# Fitting an antibody to a bacterial sigma factor domain

A loop tyrosine, flanked by glutamates, is the landmark of this antibody's site on a bacterial RNA polymerase sigma factor 70 region 4 type 2 domain-containing protein. Every structure and binding outcome here is computed, not measured.

Target sequence: MNYFKEAERVLSSKTTLKKAVENLKRRQERLINSGAPREPGAIDYSKPYTDAHSVNDTLNQLLELSEVSKELAETENFITEIERVIEQLPKEFKNIVVWWYIERKTKEEIAELLYVESVTTVYDIRNKAIAQFAILYFGAGALLST

Starting antibody Fv: VH: QVQLQESGPGLVKPSETLSLTCTVSGFSVSNYYWHWVRQAPGKGLEWLGVISKTGKTEYNTPFTSRLTISVDTSKNQFSLKLSSVTAADTAVYYCARQNDIALDHWGQGTLVTVSS VL: EIVLTQSPDFQSVTPKEKVTITCRASQSVMAYLHWYQQKPDQSPKLLIKHASTLQSGIPSRFSGSGSGTDFTLTINSLEAEDAATYYCQQSLSSLPTFGQGTKLEIK

Numbering runs sequentially along each chain, and residues without a heavy-chain or light-chain label belong to the target. The heavy chain surrounds the tyrosine, Y115, and its neighbours E112, V116 and E117. The light chain covers a helical surface including E92, F93, D124 and I125. Each step changes the baseline, meaning the best design so far, and is compared with it.

## 1. Heavy-chain S52K

This CDR-H2 serine hydrogen-bonds to E112 and rests against Y115. Lysine is predicted to weaken binding severely, and the complex cannot be placed with confidence. Although its charge complements glutamate, lysine is probably too long for this spot.

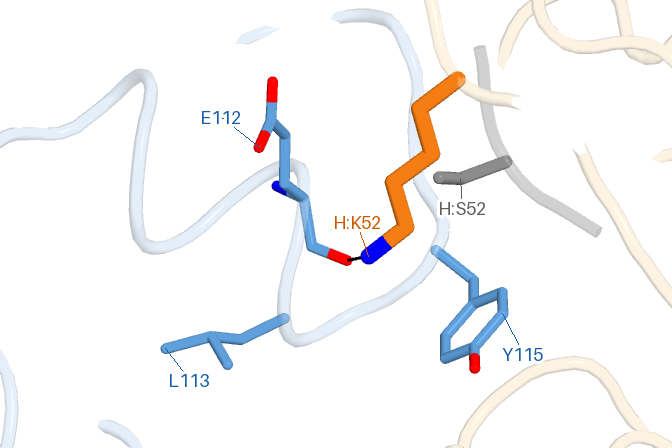
Heavy-chain S52K, with the old side chain gray, the new one orange and target E112, L113 and Y115 blue. Each close-up shows one of several predicted models, with close polar atoms joined by dashes; the text counts only contacts that most of the models share.

## 2. Heavy-chain Y32F

Phenylalanine removes the hydroxyl from a CDR-H1 tyrosine that only grazes E117. Predicted binding is about the same, so tyrosine stays. The new ring grazes E117 too, suggesting that the hydroxyl contributes little.

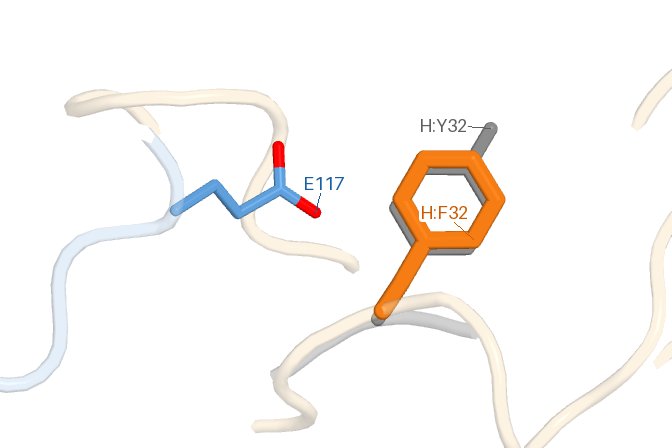
Heavy-chain Y32F beside target E117.

## 3. Heavy-chain Y33D

The next CDR-H1 tyrosine lies against Y115 and E117 and hydrogen-bonds to E112 and the V116 backbone. Aspartate comes out far behind in the prediction, with no reliable binding geometry. It likely gives up the ring's packing while bringing negative charge near the target's glutamates.

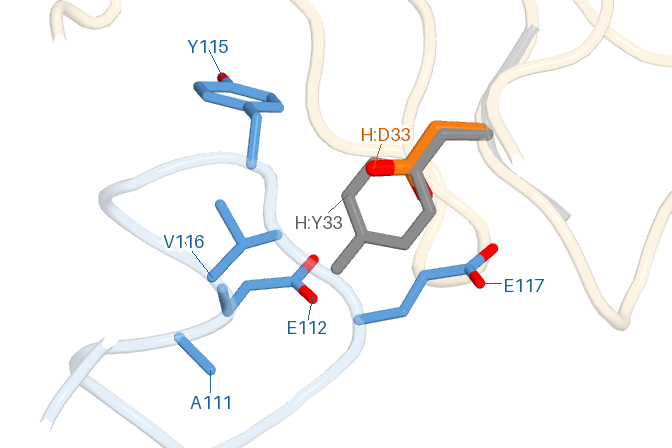
Heavy-chain Y33D laid onto the baseline's pose, with target A111, E112, Y115, V116 and E117.

## 4. Heavy-chain D100W

In CDR-H3, this aspartate hydrogen-bonds to E117 through its backbone. Tryptophan is predicted to diminish binding sharply, leaving the antibody's placement uncertain. The bulky ring may clash or reshape the loop that presents this backbone.

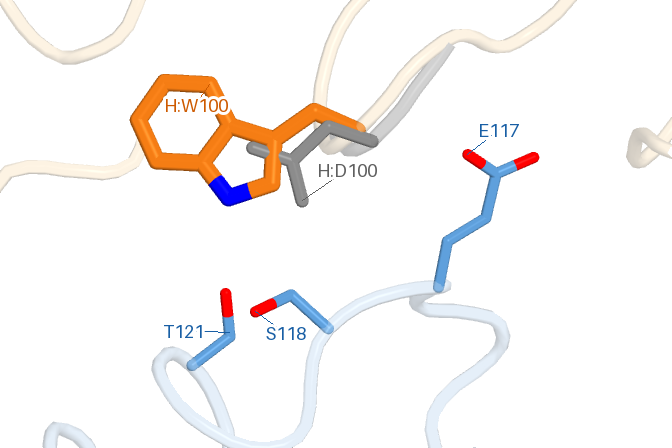
Heavy-chain D100W laid onto the baseline's pose, with target E117, S118 and T121.

## 5. Light-chain S93N

This CDR-L3 serine sits against E92. With asparagine, the design comes out far behind in the prediction. No dependable complex emerges to explain so large an effect, though space beside E92 may be tight.

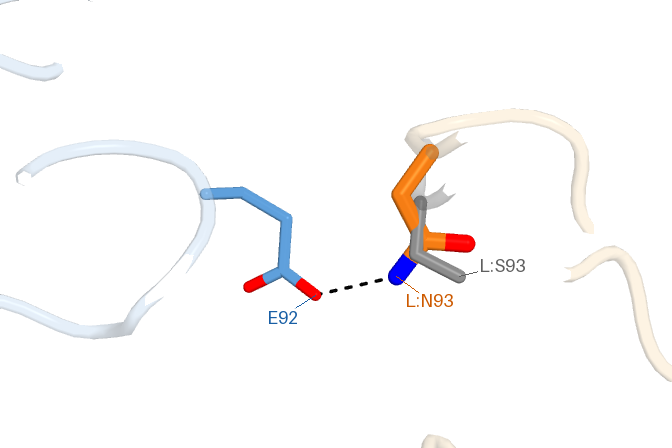
Light-chain S93N beside target E92.

## 6. Heavy-chain K56R

This CDR-H2 lysine only brushes E112, L113 and Y115. Arginine is predicted to strengthen binding and joins the baseline. It forms a salt bridge with E112, hydrogen-bonds to that residue's backbone, and both hydrogen-bonds to and leans on Y115. Since the charge is unchanged, the gain probably comes from the flat guanidinium group, which can donate hydrogen bonds in several directions.

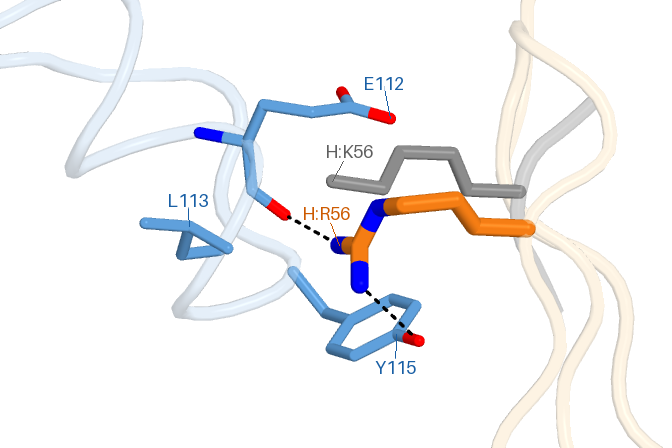
Heavy-chain K56R with target E112, L113 and Y115.

## 7. Light-chain Y32S

This CDR-L1 tyrosine covers T121 and D124 and hydrogen-bonds to the latter. Serine is predicted to weaken binding greatly, and no convincing arrangement is found. It keeps a hydroxyl but presumably lacks the reach and surface to engage the helix.

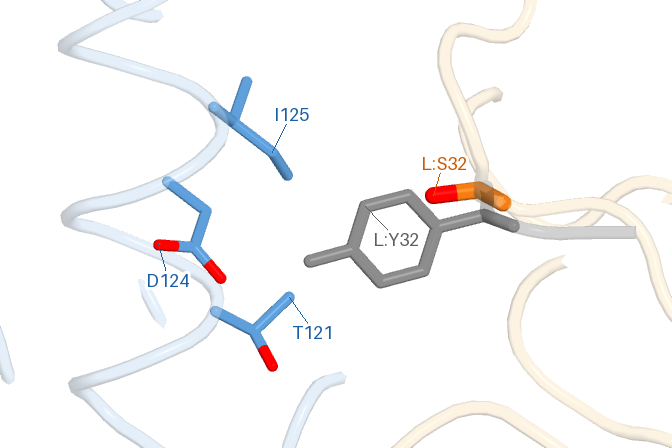
Light-chain Y32S with target T121, D124 and I125.

## 8. Light-chain P96R

This CDR-L3 proline has no consistent contact with the target. Arginine comes out ahead in the prediction and is carried forward. It hydrogen-bonds to the Y115 backbone, while light-chain S93 gains a hydrogen bond to E92. The benefit could reflect either arginine's own contact or a loop freed from proline's constraint, and this comparison cannot separate them.

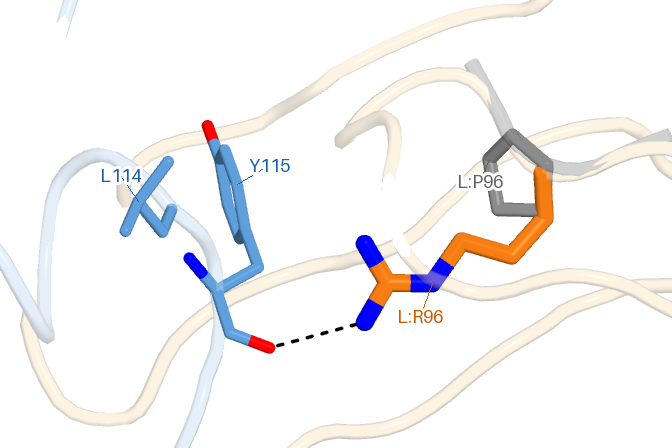
Light-chain P96R near target L114 and Y115.

## 9. Heavy-chain T54H

This CDR-H2 threonine touches E112 and hydrogen-bonds to it. Histidine comes out level in the prediction and is not adopted. It keeps the contact without the hydrogen bond, and heavy-chain R56 now presses against E112. The bond may be dispensable, or the added packing may offset its loss.

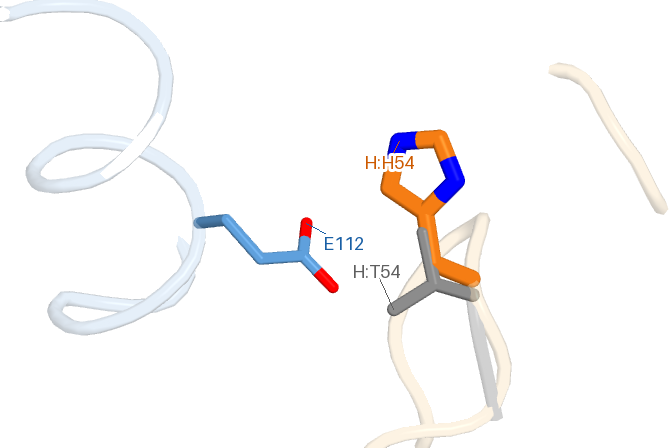
Heavy-chain T54H beside target E112.

## 10. Heavy-chain Y33D

This change returns on a baseline carrying both new arginines. Here the tyrosine lies across Y115, V116 and E117, still hydrogen-bonded to E112 and the V116 backbone. Aspartate is predicted to diminish binding, though less drastically than in step 3. Only a glancing contact with Y115 remains at this position. The arginines may help hold the complex together without making up for the ring.

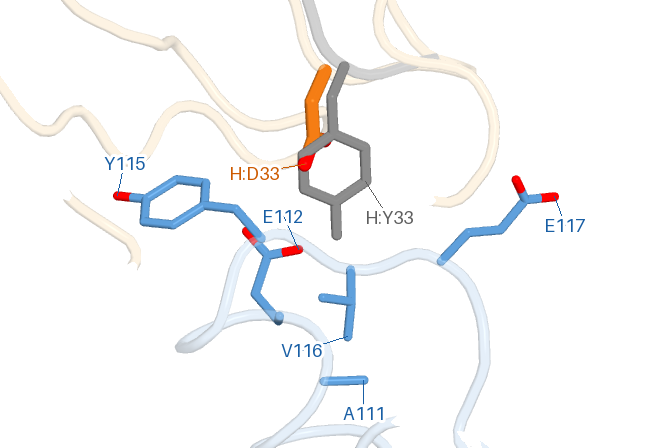
Heavy-chain Y33D with target A111, E112, Y115, V116 and E117.

## 11. Light-chain L92W

This CDR-L3 leucine makes a hydrophobic contact with I125. Tryptophan puts the design far behind in the prediction, without a trustworthy bound structure. Both residues are hydrophobic, so the likely problem is the size and shape of the indole ring.

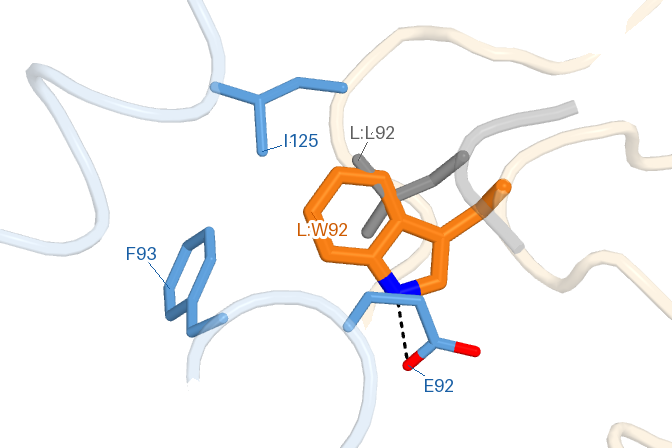
Light-chain L92W with target E92, F93 and I125.

## 12. Light-chain M30T

From CDR-L1, this methionine nestles among F93, D124, I125 and K128. Threonine is predicted to weaken binding, so methionine stays. The new residue retains F93 and K128 but loses D124 and I125, although light-chain Y32 picks up contact with I125. A short, branched side chain probably fills this patch less well than a long, flexible one.

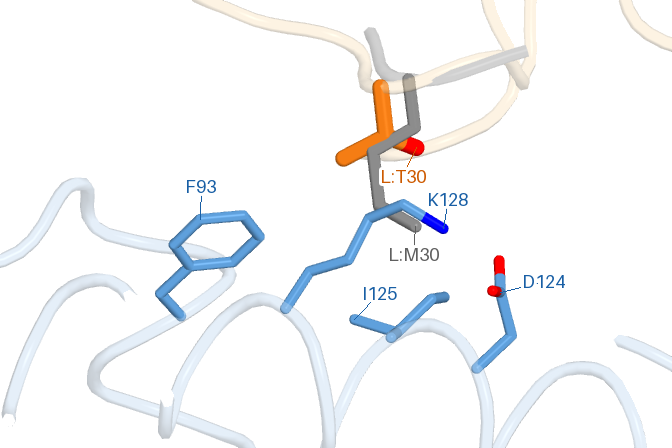
Light-chain M30T with target F93, D124, I125 and K128.

## 13. Light-chain A31K

The adjacent CDR-L1 alanine makes no lasting target contact. Lysine is predicted to boost binding and enters the baseline. It only skims D124, while light-chain Y32 loses its packing on that residue. Across the interface, heavy-chain Q98 gains packing and a hydrogen bond with E117, and heavy-chain I101 settles against V116. Attraction to the acidic surface or a small shift of the whole antibody may be responsible, as lysine's own contact explains little.

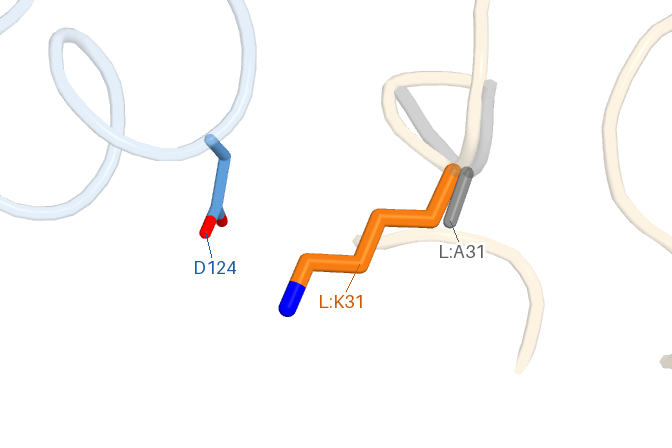
Light-chain A31K near target D124.

## 14. Heavy-chain I101V

This CDR-H3 isoleucine rests on V116, and its backbone hydrogen-bonds to E117. Valine, one carbon smaller, comes out behind in the prediction. It still meets V116, but the backbone bond disappears. Heavy-chain Q98 also loses its hold on E117, and heavy-chain E58 its backbone bond to Y115. Light-chain K31 gains a salt bridge with D124, apparently too little to compensate. Isoleucine's extra bulk may help seat the heavy-chain loops.

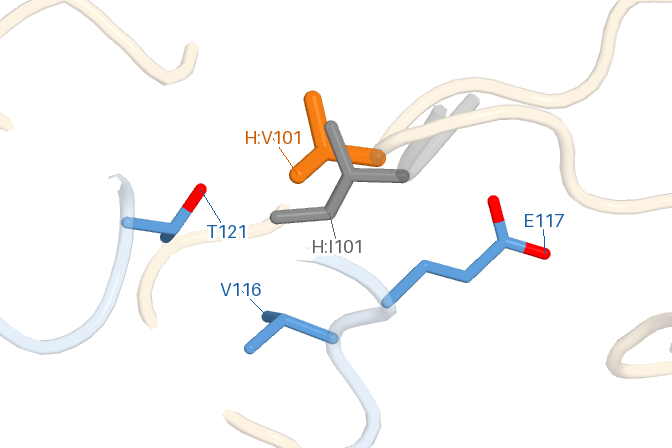
Heavy-chain I101V with target V116, E117 and T121.

## 15. Light-chain R96L

The arginine from step 8 now hydrogen-bonds to the backbones of L114 and Y115. Leucine leaves predicted binding essentially unchanged, and the baseline keeps arginine. Leucine makes no persistent target contact, which suggests that the earlier gain owes more to removing proline than to arginine's hydrogen bonds.

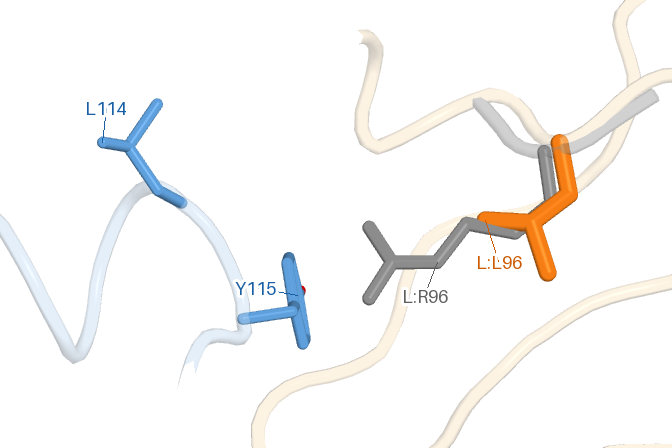
Light-chain R96L near target L114 and Y115.

## What the target asks of a binder

The best design, from step 13, combines heavy-chain K56R with light-chain A31K/P96R. It comes out far ahead of the start in the prediction, with a confidently modelled interface.

Final sequence: VH: QVQLQESGPGLVKPSETLSLTCTVSGFSVSNYYWHWVRQAPGKGLEWLGVISKTGRTEYNTPFTSRLTISVDTSKNQFSLKLSSVTAADTAVYYCARQNDIALDHWGQGTLVTVSS VL: EIVLTQSPDFQSVTPKEKVTITCRASQSVMKYLHWYQQKPDQSPKLLIKHASTLQSGIPSRFSGSGSGTDFTLTINSLEAEDAATYYCQQSLSSLRTFGQGTKLEIK

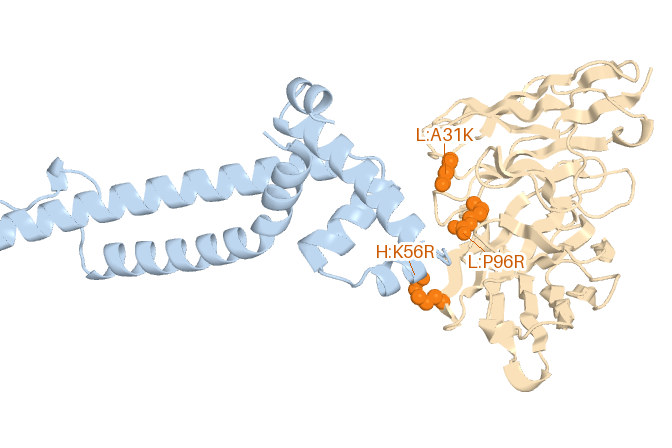
The final complex, with the target pale blue, the antibody pale orange and side chains that differ from the start as orange spheres.

Around E112 and Y115, the predictions favor an aromatic hydrogen-bonding residue like heavy-chain Y33, a small polar one like heavy-chain S52, and arginine over lysine at heavy-chain 56. Along V116 and E117, they favor keeping heavy-chain D100 and I101, whose backbones engage the target.

On the helical surface, they favor the long hydrophobic side chain of light-chain M30, the ring and hydroxyl of light-chain Y32 reaching D124, and lysine over alanine at light-chain 31. Light-chain 96 accepts arginine or leucine, with proline less favored. Heavy-chain 32 tolerates phenylalanine, and heavy-chain 54 histidine.

The predictions argue against aspartate at heavy-chain 33 and against shortening light-chain M30, light-chain Y32 or heavy-chain I101. They also disfavor the larger residues tried at heavy-chain 52 and 100 and light-chain 92 and 93. Positive charge appears to suit this acidic site, but only where there is room for it.